The surface covered by this binder was a band of exposed hydrophobic side chains, running across strands and loops and bordered by helices rich in arginine and lysine. It belonged to a ribosomal RNA adenine methylase transferase N-terminal domain-containing protein from the Parcubacteria group.

The target sequence: MSLIDFLKVARRDIKVGAVMPSSRFAVRKILSAVPDGLNKVFEYGPGDGVLTKELLTRLPEEGRLLAVESNPEFCAVLSLIDDPRLQVVKGDAREAENLAQAAGLEAFDLVISGIPFSLMTPAERSELVDVTHRLLRPGGVFLVYQVSPLMVPYLKKRFEVKTCLALLNIPPYFIMRARRP

The starting binder, a 63-residue minibinder with two helices joined by a loop: MSREEEIERLYDEVNDEVDREFEREDYDYPADNSSEAIDKILDAAWEAQERFFEKFLEELEEQ

Backbone model:
């Protein structure tokens, strides 16, 4: 379906409430918030790897992308990405510090996540923010995209936060760019 | 510039315009336990979505 065809359908049926895979426009908007000069990236919950592939195009030859994914079906999809800079680990993002250590990586430029924080407790959200803060270099970015601004107050405890919307999605996405001072 | 690149540029321009209006409202992002404040922000985001649809479709039809 072309973009124009999609928009004509959406305009005629304003109640289209289906959750869609990340659209290329949402992906573009998320990527616009990614900092320049990436070398080490950690992705929490890449899903089918749409962002993963785009992030790889921004890494230099010596760059590294570590990804943690809990869903074995997504892990299988991610394994099809033939790039030696990518390391996919089946696991839980709450173990991010141990996973980074096992991979021999620290001081990430970017940690990026679309995992469903609404399914975590407040304590789990706070702990993940603290872990992620420790994993980033000073000036590094924790980039969170979600259908809710839920994480903003957690992020603000450790980070300088800017938010924006990625529109055309149903529902709209909040993109929370949290920079470690 | 290809047609796809023109559409992507237009998306960026309209999204940024609507997003500036959204941020200009200076919505209070909640402390960790206010569902009412979150709901207000979500409602504002849906209103921004409606404005985006209107502007973006109009601009596409003019091209």
């Amino acid at each position: 379906m072309s973009l124009i065809d999609f928009l004509k359908v959406a305009r005629r049926d304003i109640k289209v409430g289906a959750v869609m895979p990340s659209s290329r426009f949402a992906v573009r908007k998320i990527l616009s918030a990614v900092p320049d000069g990436l070398n080490k990236v950690f992705e929490y919950g890449p899903g089918d790897g749409v962002l993963t592939k785009e992030l790889l195009t921004r890494l230099p030859e010596e760059g590294r992308l570590l990804a943690v994914e809990s869903n074995p079906e997504f892990c299988a999809v991610l394994s099809l990405i033939d790039d030696p800079r990518l390391q996919v680990v089946k696991g839980d993002a709450r173990e991010a510090e141990n996973l980074a250590q096992a991979a021999g990586l620290e001081a990430f430029d970017l940690v990026i996540s679309g995992i469903p924080f609404s399914l975590m407790t407040p304590a789990e959200r706070s702990e993940l923010v603290d872990v992620t803060h420790r994993l980033l270099r000073p000036g590094g970015v924790f980039l969170v995209y979600q259908v809710s601004p839920l994480m903003v107050p957690y992020l603000k405890k450790r980070f300088e936060v800017k938010t924006c919307l990625a529109l055309l999605n149903i529902p709209p996405y909040f993109i929370m760019r949290a920079r470690r001072p | 510039m290809s047609r796809e690149e023109e559409i992507e540029r237009l998306y960026d321009e309209v999204n940024d315009e609507v997003d500036r209006e959204f941020e200009r409202e200076d919505y209070d992002y909640p402390a960790d336990n206010s569902s009412e404040a979150i709901d207000k922000i979500l409602d504002a985001a849906w209103e921004a979505q409606e404005r985006f649809f209107e502007k973006f479709l109009e601009e596409l039809e003019e091209q």

Every structure and effect described here came from a prediction model, and no binding was measured. Each variant made substitutions in the running best, which at first was the starting binder.

F52N replaced a phenylalanine on the binder's second helix that lay against target L167 and L168. Swapping it in was predicted to leave a weaker binder, and the model could not place the variant with confidence. A small polar amide probably made a poor cover for the leucines.

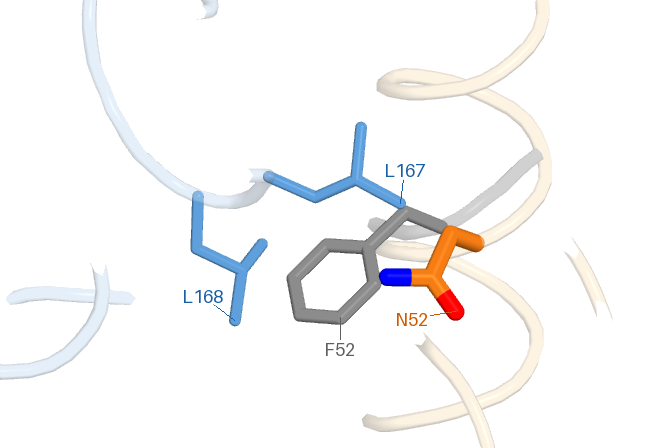
F52N beside target L167 and L168, with the old side chain in gray, the new one in orange and target residues in blue. The close-ups each come from a single predicted structure, whose polar contacts are dashed; only those that persist from model to model count as bonds in the text.

F22H+F52V changed the same position along with F22, on the first helix, which rested on target L165 and F174. The pair was computed to reduce affinity sharply, and no reliable pose emerged. Histidine is more polar than phenylalanine and valine is shorter, so either could have weakened the hydrophobic contact.

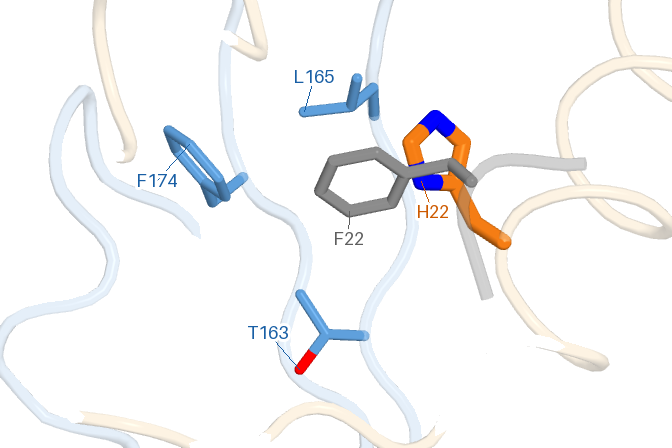
F22H with target T163, L165 and F174.

Y11L+Y29L exchanged two tyrosines. Y11 touched target F25, L167 and L168 and hydrogen-bonded to the L167 backbone, while Y29, in the binder's loop, met target P149, V152 and T163. With both replaced, predicted affinity fell steeply. The binding mode became uncertain, perhaps because leucine offers neither a broad ring nor a hydroxyl.

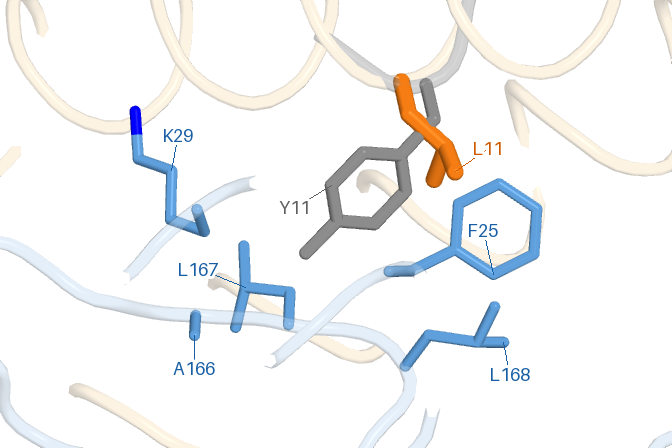
Y11L laid onto the earlier pose, with target F25, L167 and L168.

Y11E changed only the first of those tyrosines, the one bonded to target L167. As a result, modelled affinity was neither gained nor lost, and the running best stayed. Glutamate kept the backbone bond and touched target K29 and L167. Binder E4 picked up target F25 and R28 while D12 lost its salt bridge to R28, so the gains and losses may have cancelled.

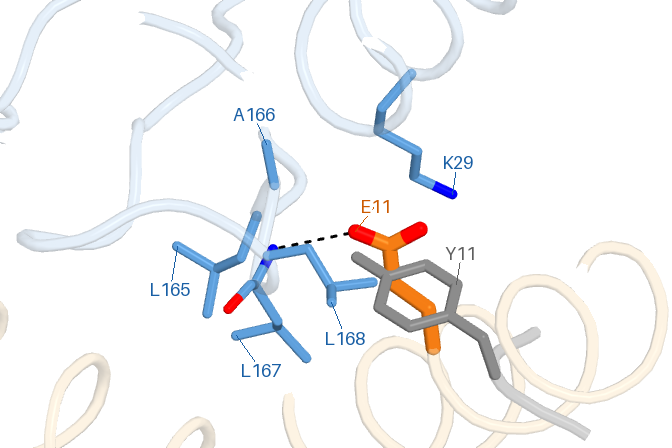
Y11E in the new pose, with target K29, L167 and L168.

N15D+L42R+E54D altered an asparagine that hydrogen-bonded to the backbone of target L165 and L167, a leucine resting on target F174, and a glutamate that grazed target R11. Against the running best, the variant was at a predicted disadvantage. D15 and D54 formed salt bridges with target K29 and R11, but position 15 lost its backbone bonds and R42 only skimmed F174. The new charge pairs apparently did not repay those losses.

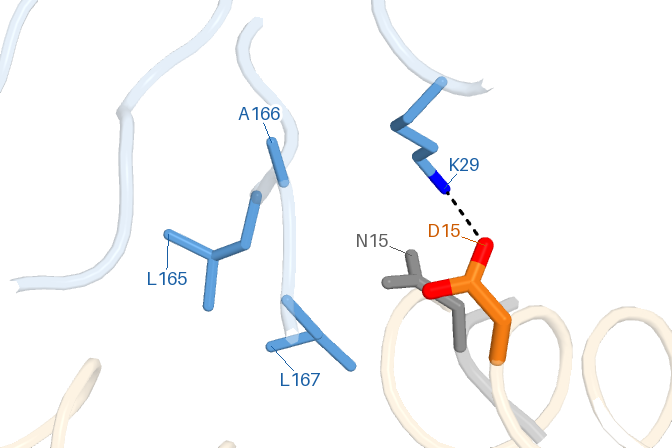
N15D with target K29, L165 and L167.

E4K+P30Q+I38M replaced a glutamate salt-bridged to target R24, a loop proline that brushed target P153, and an isoleucine that just reached target S148, P149 and L150. Swapping these in gave a stronger predicted binder, which became the running best. M38 settled onto target P149 and binder A31 onto P153, while K4 and Q30 made only glancing contact. Flexible methionine may have fitted this edge better, though no substitution was tested alone.

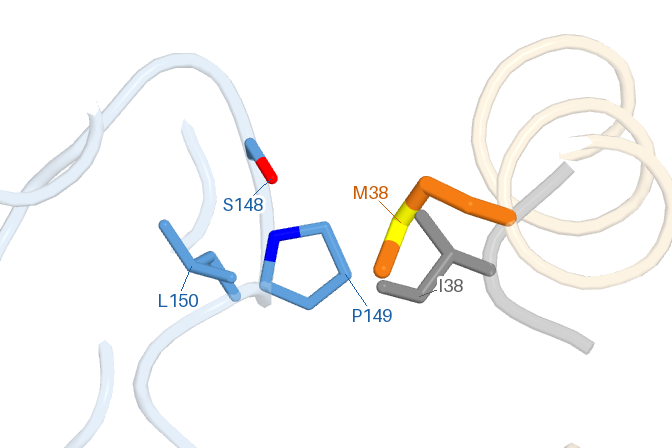
I38M with target S148, P149 and L150.

A48S+Q49K changed an alanine at the fringe of target L165 and L167, and a glutamine that hydrogen-bonded to the backbone of target L168 and N169. This was a strongly affinity-reducing change in the model, which found no dependable pose. Lysine cannot both donate and accept hydrogen bonds as an amide does, a plausible cause, although serine also added polarity near the leucines.

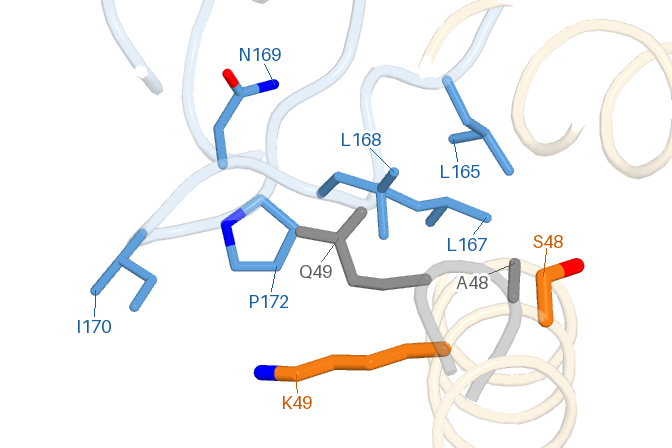
Q49K and A48S with target L165, L167, L168 and N169.

E8D shortened a first-helix glutamate that lay against target R28 and paired with its charge. Predicted affinity stayed put, and so did the running best. Aspartate bridged both target R24 and R28, suggesting that either acid could serve here.

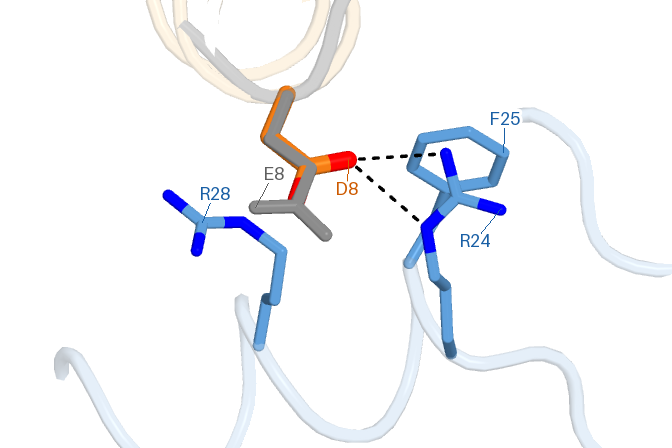
E8D in the new pose, with target R24 and R28.

E8K+Y11F+Y29F reversed that charge beside target R28 and removed the hydroxyls from Y11, bonded to target L167, and Y29, which lay on target P149 and V152. Much of the computed affinity was lost, along with any confident placement. Repulsion between lysine and the target arginines could have contributed, as could the missing Y11 hydrogen bond.

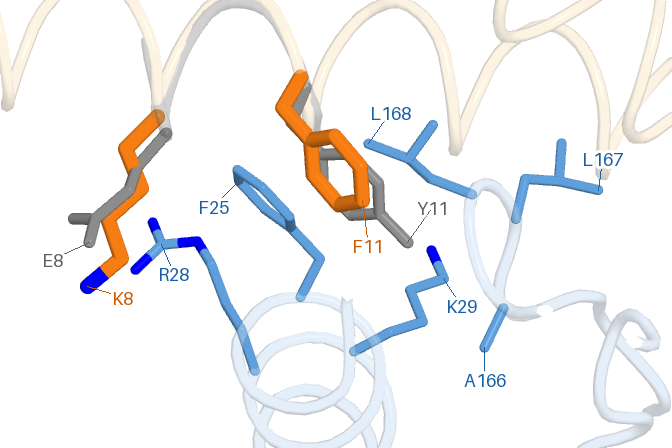
Y11F and E8K laid onto the earlier pose, with target F25, R28 and L167.

M38Q+E61L replaced the methionine on target P149 and a glutamate near the binder's end that paired with target K8. The predicted advantage went to the running best. Q38 still touched P149, but L61 found no lasting partner and binder A31 left target P153. Either the lost salt bridge or the more polar cover for the proline might have been responsible.

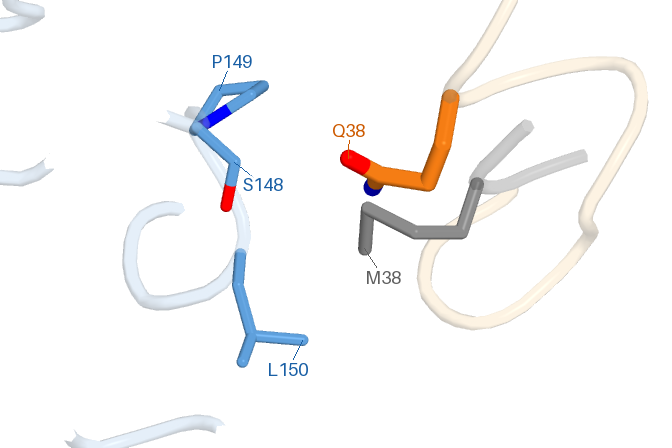
M38Q with target S148, P149 and L150.

F22L+F52Y returned to the phenylalanines on target L165 and F174 and on target L167 and L168. Swapping in this pair was expected to leave a far weaker binder, and its position on the target was unresolved. Both substitutions look conservative, but leucine covers less surface, and tyrosine may have pushed a hydroxyl into a nonpolar spot.

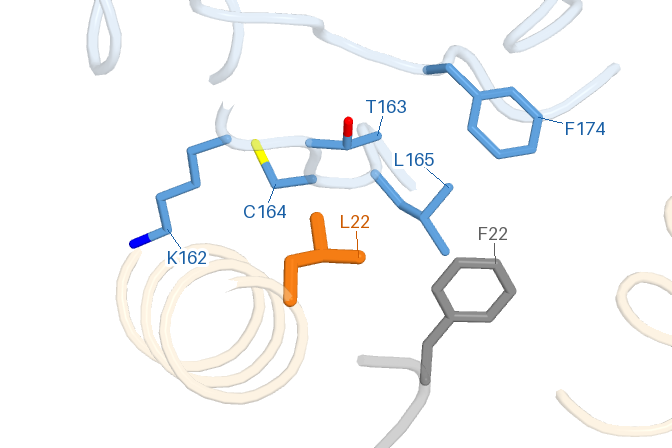
F22L laid onto the earlier pose, with target C164, L165 and F174.

N15E+L60I changed the asparagine bonded to the backbone of target L165 and L167, and a leucine touching target L3 and I4. The model rated this a large reduction in affinity. E15 still touched target K29 and L167 but made neither backbone bond, and I60 kept only target I4. Both acids tried at position 15 lost those bonds, which hinted that the amide mattered, though neither was tried alone.

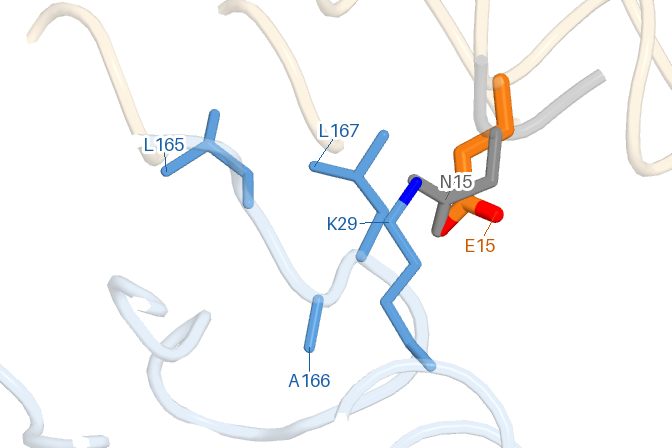
N15E with target K29, L165 and L167.

D19S replaced a first-helix aspartate that touched target C164 and hydrogen-bonded to the L165 backbone. Predicted affinity increased, and the variant became the running best. Serine kept the bond, and binder E23 came into contact with target T163 and C164. A smaller, uncharged side chain probably sat more comfortably against this strand.

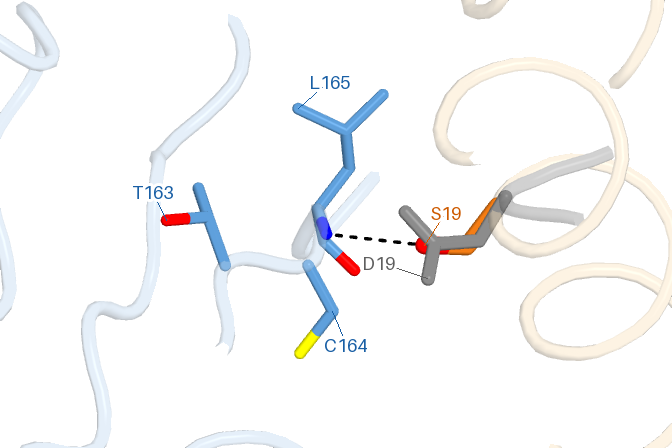
D19S with target T163, C164 and L165.

Y11E was then tried on this newer background, where the tyrosine still touched target F25, L167 and L168. This time a great deal of modelled affinity was lost. E11 made the same contacts as before, but binder N15 lost its hold on target L167. One possible difference was that position 4, now lysine, could no longer compensate by pairing with target R28. Tolerance in one background had not carried over to another.

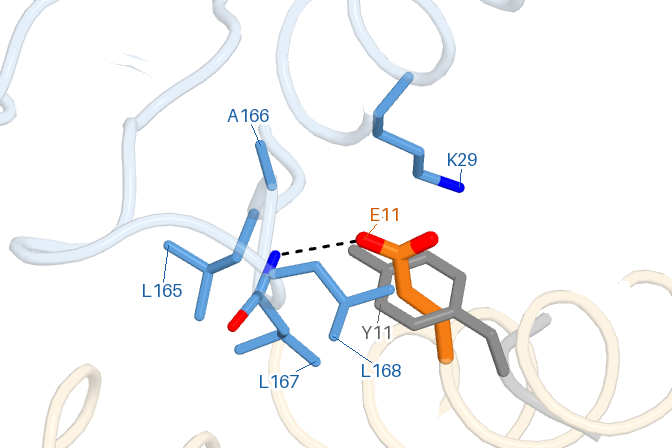
Y11E in the new pose, with target K29, L165 and L167.

E8D+E23Q shortened the acid on target R28 and neutralized the glutamate on target T163 and C164. The predicted advantage went to the variant, which took over as the running best. D8 bridged target R24 and R28, Q23 stayed on C164, and binder Y29 reached target T163 and F174. Binder S19 traded its hydrogen bond for packing against target L165. E8D alone had been neutral, which pointed toward E23Q or the combination, but the background had also changed.

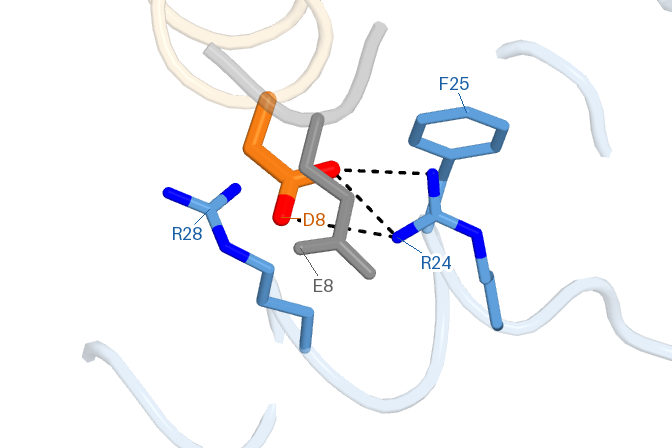
E8D with target R24, F25 and R28.

I7L+Q49L altered an isoleucine on target L3 and F25, and the glutamine bonded to the backbone of target L168 and N169. Swapping these in left a much weaker predicted binder with no trustworthy pose. Leucine cannot make glutamine's hydrogen bonds, a likely cost, although the reshaped side chain at position 7 may have shared the blame.

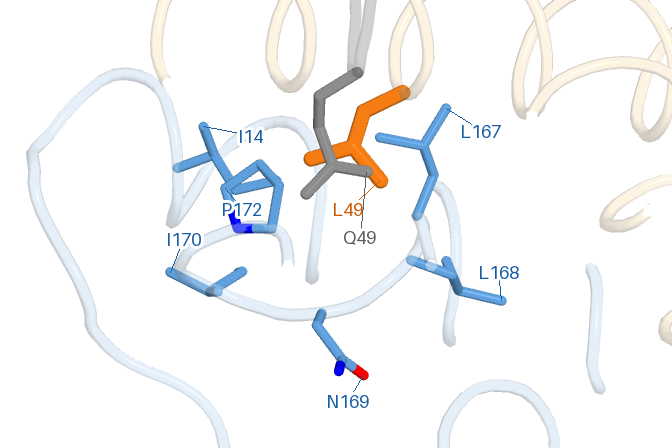
Q49L laid onto the earlier pose, with target L167, L168, N169 and P172.

N33I+E50Q changed a loop asparagine with no stable target contact and a glutamate salt-bridged to target R11. The pair was computed to be strongly affinity-reducing. I33 gained target P153, but Q50 merely grazed R11, and binder Y29 slipped off target F174. The missing charge or an altered loop shape could have mattered, though the contacts did not fully explain so large a drop.

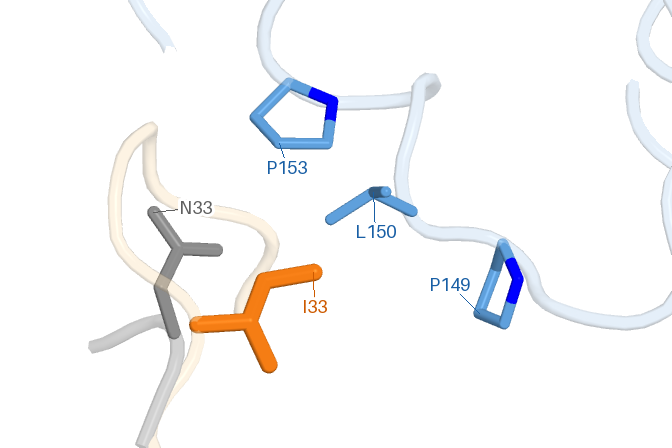
N33I with target P149, L150 and P153.

F22L+A31N+W46F replaced the phenylalanine on target L165 and F174, a loop alanine by then without steady contact, and a tryptophan spanning target I14, I170, P171 and P172. Predicted affinity decreased greatly. L22 kept only L165, F46 kept only the prolines, and N31 found no partner. The smaller side chains presumably left hydrophobic surface uncovered.

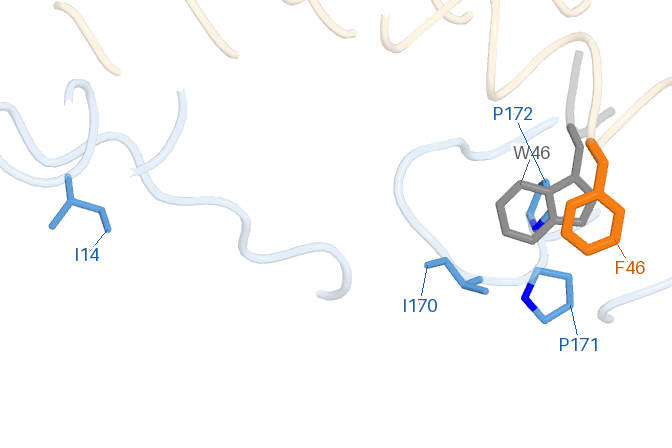
W46F with target I14, I170, P171 and P172.

The best design overall carried E4K+E8D+D19S+E23Q+P30Q+I38M. It had a confidently modelled interface and was predicted to bind far better than the starting binder.

Its sequence: MSRKEEIDRLYDEVNDEVSREFQREDYDYQADNSSEAMDKILDAAWEAQERFFEKFLEELEEQ

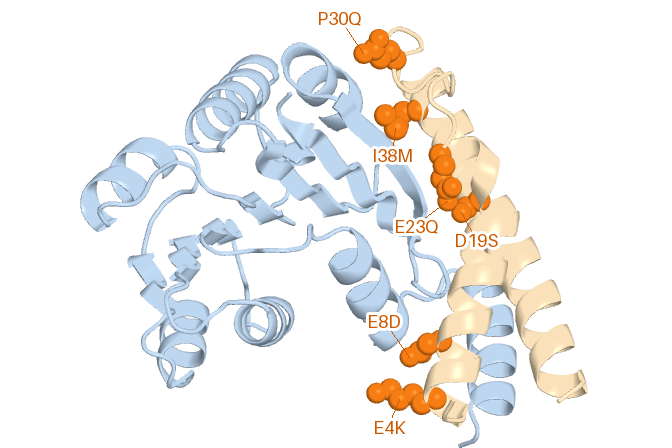
The final complex, with the target in pale blue, the binder in pale orange and the side chains that differ from the start as orange spheres.

The predictions favored large hydrophobic side chains over the target's exposed patch: binder F22 on L165 and F174, F52 on L167 and L168, W46 across I14 and I170 to P172, and Y29 and M38 around P149. They also favored polar groups that bond to the target backbone from L165 to N169, supplied by binder Y11 and the amides N15 and Q49. At the rim, the preferred designs had acids at binder positions 8, 50 and 61, facing target R24 and R28, R11, and K8. Beside target C164 and L165, they had a small neutral residue at binder position 19 and a neutral one at 23.

Much of this evidence came from combined substitutions, so the warnings for single positions are tentative. The predictions argued against shrinking the aromatics or making them more polar, replacing the backbone-bonding amides, and trading an existing hydrogen bond or hydrophobic contact for a new salt bridge.